Designing a minibinder for a Mucilaginibacter DUF4926 protein

How does a small protein grip a surface where acidic side chains lie among hydrophobic ones? Carboxylates need water or polar partners, while nonpolar groups favor being covered, so a binder must meet opposite demands within a short distance. This site on a DUF4926 domain-containing protein from Mucilaginibacter poses that problem to a 71-residue minibinder. Every structure and change in binding described here is a computational prediction, not an observation.

Target sequence: MNNEELIGQHVLVHPVLWDDPAEKNGEIGMITEADLADDVIRVKFEDQKYGFYGSDSLLVFRPSNDIYEQLKQNAGQLSAEQFKDLKNIALMLDYGKEPQLLKAMEMVRENPESLEDSMISLEDKLRNAEVRQVGR

Starting binder: QVDEKLLDEAIDLVKKRLSPSIRREEVKEKVRNKVEKIFKKGIKSYSFSFKGYFFTVYIEGDLFLLTPRKQ

Computed backbone of the complex, before any changes:
């Protein structure tokens, strides 16, 4: 994944980034600039303000396959609502358009119990994408 | 360029809030690298994570490193 492929993607600023000068911890924004060599990601928010983040401070969805594995392994430990939410997120990742993906991210923002099961850092996603660039 | 005295002062304050197992030199080098990169870009604030903590660097005349928060 390169700098241009990131532009336009939505991310969640990590909710526990309490001292973010932009005051955007837990907010959803869109990547407008990326410099992966220096690890500087510019994120623009709905109020037209922006912040700069390392890829490890931004959250993105896990691959849908990882979410399906979580559902299989943890089904007995999840509430019916958590299970339903994670399943819907995985389907949105596979088949959804941008409005559904944004809605899914809003759902996770409002229900932090699903955060760990559904999201990873952008840094981790970029690392994993290098392994999965084969095929088509 | 990064002022080494300001960097040392910021690291000394932050190190008190970190796990004892994290070496001062590791944190200092990480922060220095981040500050140098954002300074070249004219960026005044930047947030990242390192070793289970979130850091925020703020550059406005001086270098400030905000209190790290455990993840």
């Amino acid at each position: 994944m390169n700098n241009e492929e990131l532009i336009g993607q939505h991310v969640l600023v990590h909710p526990v980034l309490w001292d973010d000068p932009a005051e955007k911890n837990g907010e959803i924004g869109m990547i407008t600039e990326a410099d992966l060599a220096d690890d500087v990601i510019r994120v623009k928010f709905e109020d037209q303000k922006y912040g700069f983040y390392g890829s490890d401070s931004l959250l993105v969805f896990r691959p849908s396959n990882d979410i399906y594995e979580q559902l299989k392994q943890n089904a007995g430990q999840l509430s019916a609502e958590q299970f339903k939410d994670l399943k819907n997120i995985a389907l949105m990742l596979d088949y959804g358009k941008e409005p559904q993906l944004l809605k899914a991210m809003e759902m996770v923002r409002e229900n932090p119990e699903s955060l760990e099961d559904s999201m990873i850092s952008l840094e981790d996603k970029l690392r994993n994408a290098e392994v999965r660039q084969v095929g088509r | 360029q990064v002022d080494e005295k300001l960097l040392d002062e910021a690291i000394d304050l932050v190190k008190k809030r970190l796990s004892p197992s994290i070496r001062r030199e590791e944190v200092k080098e990480k922060v220095r690298n981040k500050v140098e990169k954002i300074f070249k870009k004219g960026i005044k604030s930047y947030s990242f994570s390192f070793k289970g903590y979130f850091f925020t660097v703020y550059i406005e005349g001086d270098l400030f490193l905000l209190t790290p928060r455990k993840q």

Each round mutates the template, the best design so far, and is compared with it. Residues belong to the binder unless marked as the target's.

Round 1. I38, in the second helix, grazes target V40, while F54, in the second strand, rests against target H14, V16 and L17. What does I38G/F54H do? Result: The variant ranks far worse, and no reliable pose emerges. Glycine may loosen the helix, and histidine is a more polar cover for a largely hydrophobic patch, but their effects cannot be separated.

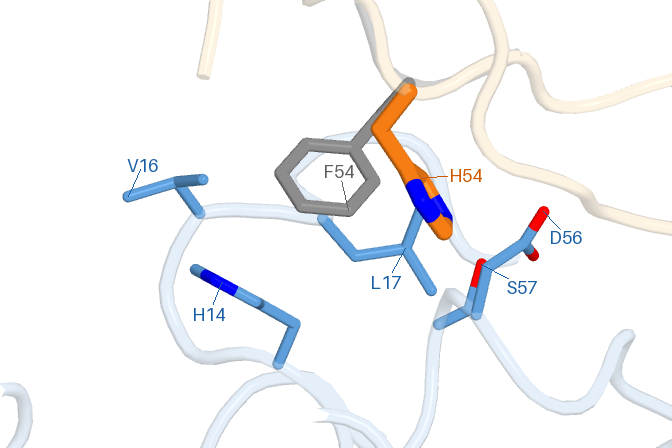
F54H, laid onto the template's pose near target H14, V16 and L17, with the old side chain gray, the new one orange and target residues blue. Only one of the repeated predictions is pictured each time, with dashes for its possible hydrogen bonds; the description keeps to bonds found in a majority of the models.

Round 2. F48, in the first strand, lightly brushes target G54, D56 and S57, and the loop residue R69 lies against target W18. How does F48K/R69H fare? Result: It ranks far worse, and the complex cannot be modelled with confidence. F48 may support the binder's own fold, which a charged lysine would upset, though the shorter side chain at 69 could also contribute.

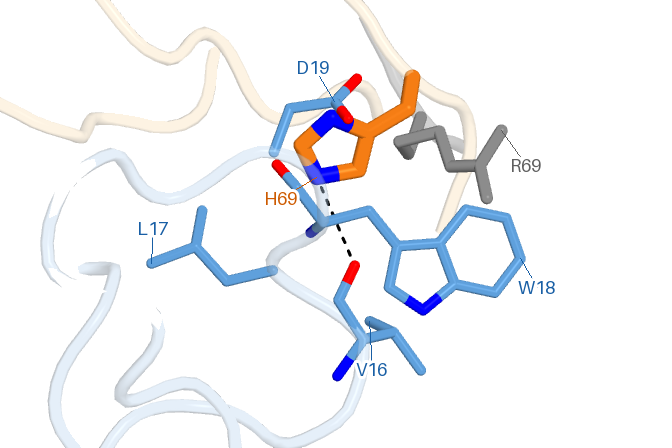
R69H beside target V16, L17, W18 and D19.

Round 3. I43, in the loop before the first strand, sits against target F52. Does I43Y suit this aromatic neighbor? Result: Predicted affinity is far lower, with no dependable pose. Aromatic rings often pair well, but this spot probably lacks room for tyrosine's ring and hydroxyl.

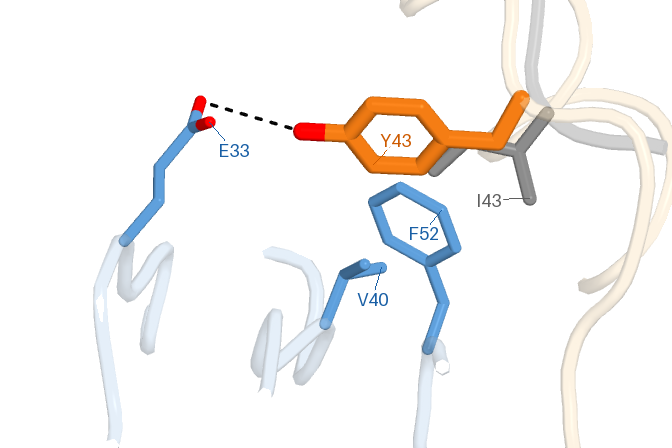
I43Y near target E33, V40 and F52.

Round 4. K70, in the binder's tail, has no lasting contact with the target. What follows from K70P? Result: Predicted affinity is about the same, and the template stays. Proline makes no steady contact either, and the tail seems to tolerate its stiffer backbone.

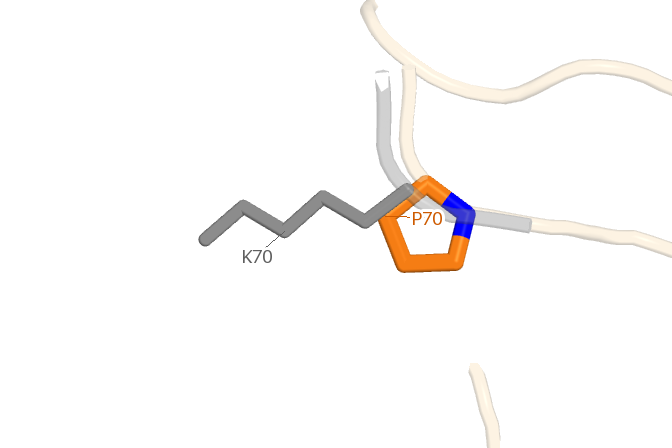
K70P, with no target residue close enough to be drawn.

Round 5. T56, in the second strand, touches target P21. What happens with T56A? Result: The design is predicted to bind more tightly and becomes the template. A56 keeps the contact with target P21 and also meets target D19. A smaller side chain plausibly lets this target loop settle closer to the sheet.

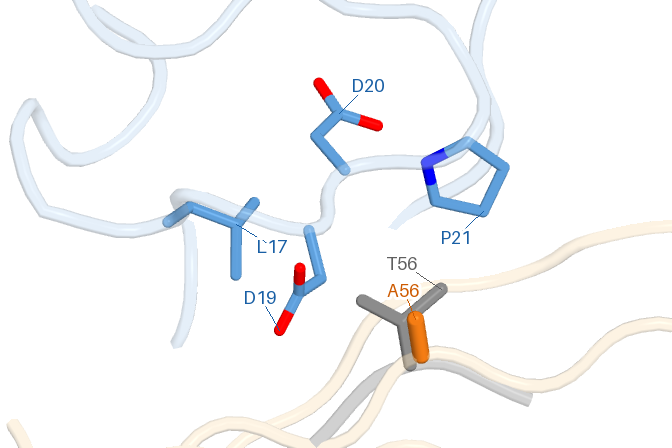
T56A facing target L17, D19, D20 and P21.

Round 6. K34, in the second helix, forms a salt bridge with target D39. S47, in the first strand, touches target L17 and Y53 and pairs its backbone with target F52 and G54. How does K34V/S47L compare? Result: It ranks worse. V34 loses the salt bridge. L47 keeps the backbone pairing and reaches target W18, D20 and S57, but A56 parts from target D19 and P21, and Y46 loses a hydrogen bond to target G54. Leucine may push the target loop away, and the missing charge may cost as well.

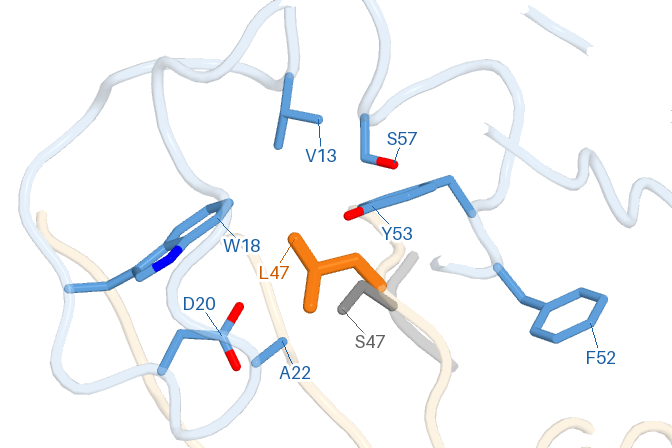
S47L among target W18, D20, F52, Y53 and S57.

Round 7. S49, in the first strand, touches target D56 and hydrogen-bonds to it through the backbone. T67, in the third strand, grazes target D19, while R69 lies on target W18 and now forms a salt bridge with target D19. What does S49H/T67Y/R69Y bring? Result: Predicted affinity is lower. H49 and Y67 make much the same contacts as their predecessors. Y69 spreads over target L17, W18 and D19 and hydrogen-bonds to the target backbone, but gives up the salt bridge. The contacts do not single out a cause.

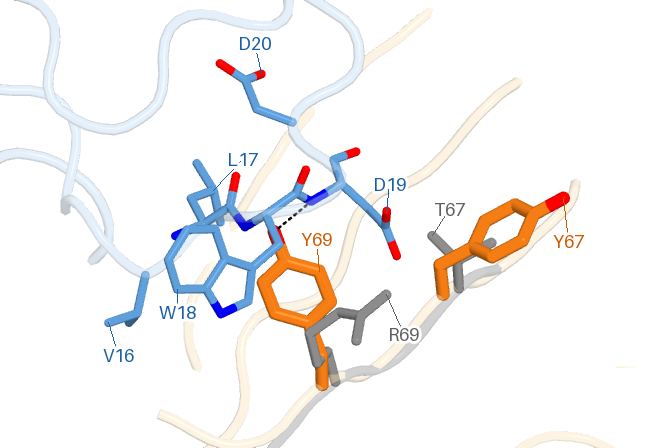
R69Y and T67Y near target L17, W18, D19 and D20.

Round 8. S47 lies against target L17 and Y53, where the binder and target strands pair. What does the extra methyl group of S47T do? Result: The mutation is predicted to impair binding. The pairing survives and S49 gains a hydrogen bond to target D56, but T47 loses touch with target Y53, and Y46 loses its hydrogen bond to target G54. A branch so near the backbone probably crowds this junction.

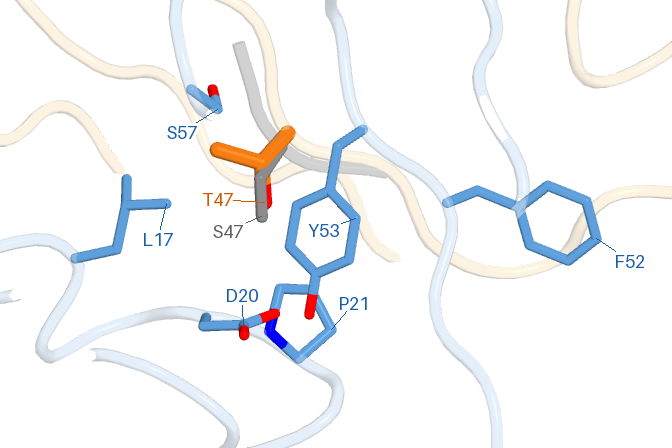
S47T among target L17, D20, F52 and Y53.

Round 9. K30, in the second helix, has no steady partner on the target, and S49 sits against target D56. What comes of K30E/S49G? Result: Predicted affinity is far higher, and this becomes the template. E30 stays clear of the target, and G49 keeps only the backbone hydrogen bond to target D56. Y46 loses its bond to target G54, and Y58 leaves target P21. These contacts do not explain the gain. Glycine may relieve crowding, or glutamate may stabilize the binder's fold.

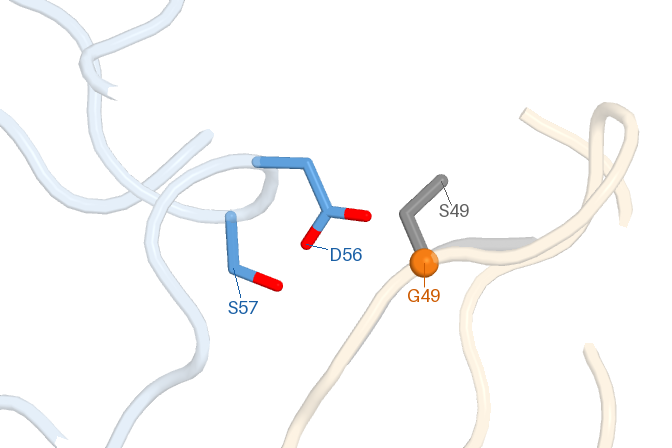
S49G beside target D56 and S57.

Round 10. K41, in the second helix, forms salt bridges with target D35 and D38 and touches target V40. A56 meets target D19 and P21. How does K41L/A56M fare? Result: The variant is predicted to bind much more weakly. L41 retains only target V40, while M56 extends its contacts to target L17 and D20. Losing the salt bridges is a likely cost, and methionine may crowd a place where alanine outranks threonine.

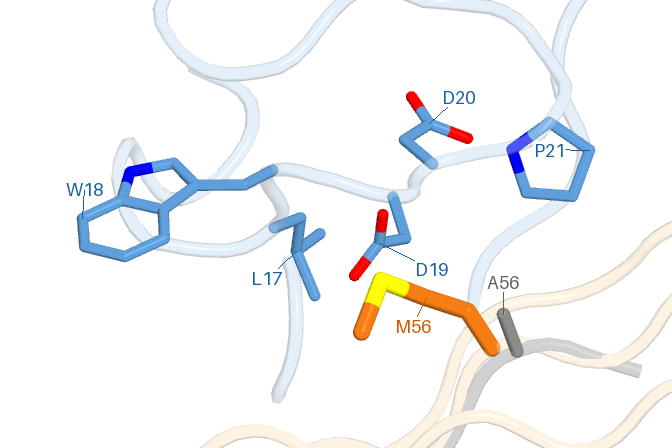
A56M against target L17, D19, D20 and P21.

Round 11. K37, in the second helix, leans on target D38. What is the effect of K37W? Result: It ranks far worse. W37 still touches target D38, but K41 no longer nestles against target D35 and V40, and T67 leaves target D19. The bulky indole probably displaces the helix, and it removes a positive charge beside an acidic patch.

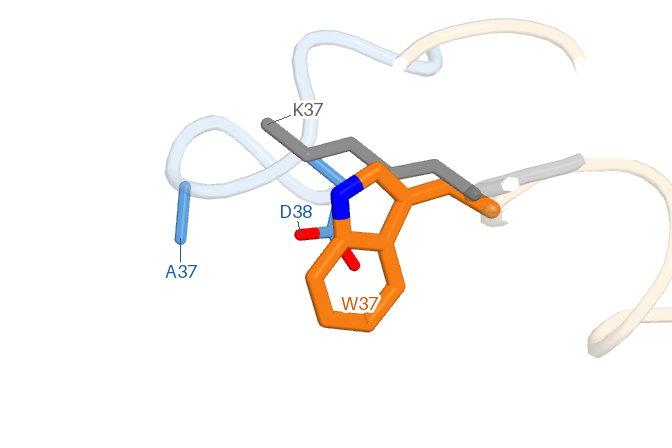
K37W next to target A37 and D38.

Round 12. Y46, in the first strand, lies against target V40, F52, Y53 and G54 and hydrogen-bonds to the backbone of target D39. V57, in the second strand, grazes target P21, and R69 pairs with target D19 beside target W18. What does Y46F/V57I/R69E do? Result: Predicted affinity is lower. F46 keeps the packing without the hydrogen bond, and I57 makes no steady contact. E69 bonds to the backbone of target D19 and D20 but brings its negative charge close to target D19. That repulsion or the missing hydroxyl may outweigh new contacts elsewhere, including a salt bridge from K37 to target D38.

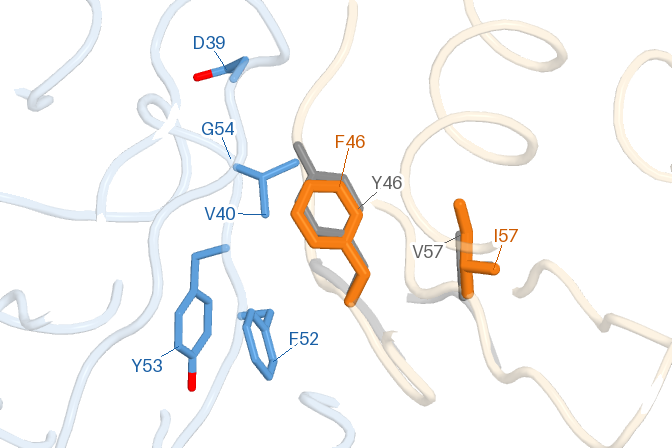
Y46F and V57I, shown with target D39, V40, F52, Y53 and G54.

Round 13. S45, in the first strand, touches target P21, and L63, in the third, has no lasting target contact. R69 still engages target W18 and D19. How does S45E/L63G/R69Q compare? Result: It ranks better and becomes the template. E45 stays on target P21, and G63 remains out of contact. Q69 rests on target L17 and D19 and hydrogen-bonds to the backbone of target D19 and D20. K37 gains a salt bridge to target D38, and S47 a hydrogen bond to target D20. Glutamine plausibly offers glutamate's contacts without the repulsion, although no mutation here is tested alone.

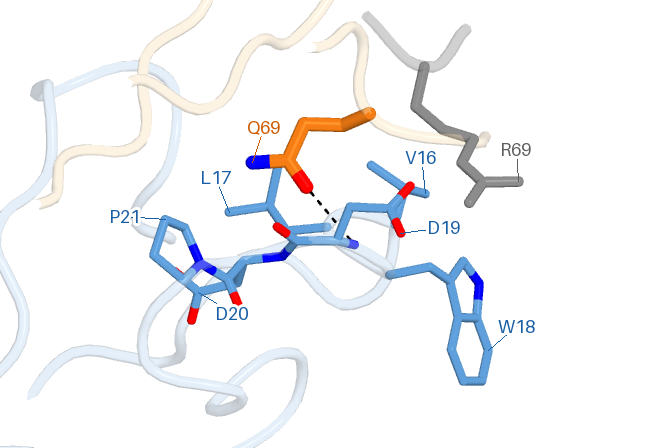
R69Q along target L17, W18, D19 and D20.

Round 14. L13 and V31, in the first and second helices, have no steady target contacts. S47 hydrogen-bonds to target D20 and touches target Y53. What follows from L13E/V31A/S47A? Result: The design ranks about the same, so the template stays. E13 and A31 remain off the interface. A47 loses the bond to target D20 but keeps the strand pairing, touches target L17 and adds a backbone bond to target S57. These exchanges may roughly cancel.

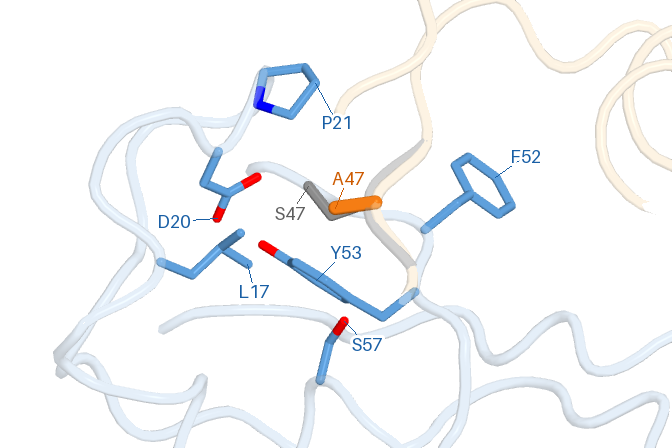
S47A among target L17, D20, Y53 and S57.

Round 15. S47 bonds to target D20, and in this template the backbone of K70 bonds to target D19. What does S47A/K70P do? Result: Predicted affinity is essentially unchanged, and the template is kept. A47 behaves as in round 14, and P70, which has no backbone NH, loses the bond to target D19. Small size seems to matter more at 47 than the hydroxyl does.

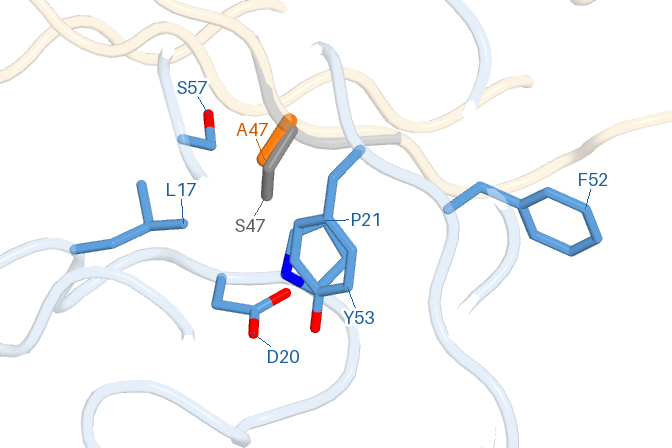
S47A beside target L17, D20, F52 and Y53.

Round 16. The loop residue S21 has no steady target contact. F54 covers target H14, V16, L17 and D56, and Q69 bonds to the backbone of target D19 and D20. How does S21N/F54V/Q69K fare? Result: Predicted affinity is far lower. N21 stays out of contact, V54 only grazes target V16, and K69 finds no steady partner. The K37 salt bridge and the S47 bond to target D20 also vanish. Valine is probably too small for this patch, but the loss of Q69 may matter too.

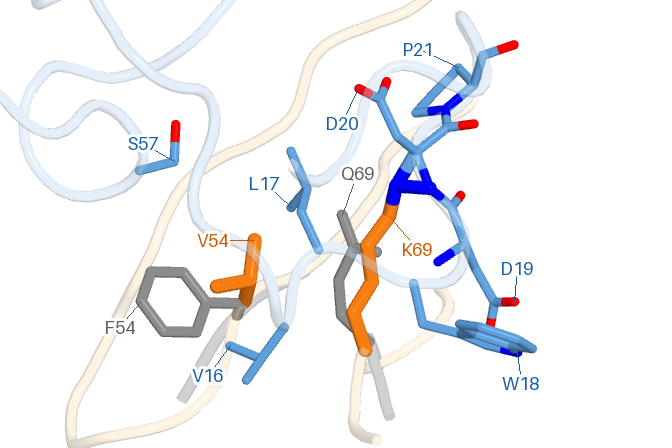
Q69K and F54V near target V16, L17, D19 and D20.

The best design comes from round 13 and carries K30E/S45E/S49G/T56A/L63G/R69Q. It ranks far better than the start, and its interface is predicted with confidence.

Final binder: QVDEKLLDEAIDLVKKRLSPSIRREEVKEEVRNKVEKIFKKGIKEYSFGFKGYFFAVYIEGDGFLLTPQKQ

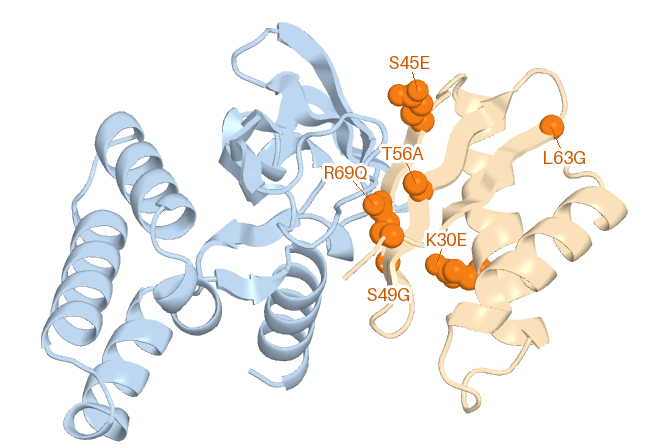
The final complex, with the target pale blue, the binder pale orange and side chains that differ from the start as orange spheres.

What does this target want? The predictions favor a binder strand paired with target F52 and G54, with tyrosine at 46, a compact isoleucine at 43, and serine or alanine at 47. They favor lysines at 34, 37 and 41 facing target D35, D38 and D39, and phenylalanine at 54 over target H14, V16 and L17. Along the target loop from L17 to P21, they favor alanine at 56 and a neutral hydrogen-bonding glutamine at 69. Glycine at 49 accompanies the largest gain but shares the credit with E30, and the preferences at 34, 41, 46, 54 and 69 likewise rest on combined mutations.

The predictions argue against large aromatic rings at 37 and 43 and against branching or bulk at 47. More tentatively, they disfavor replacing F48, enlarging A56, removing the helix's salt bridges or placing a negative charge beside target D19.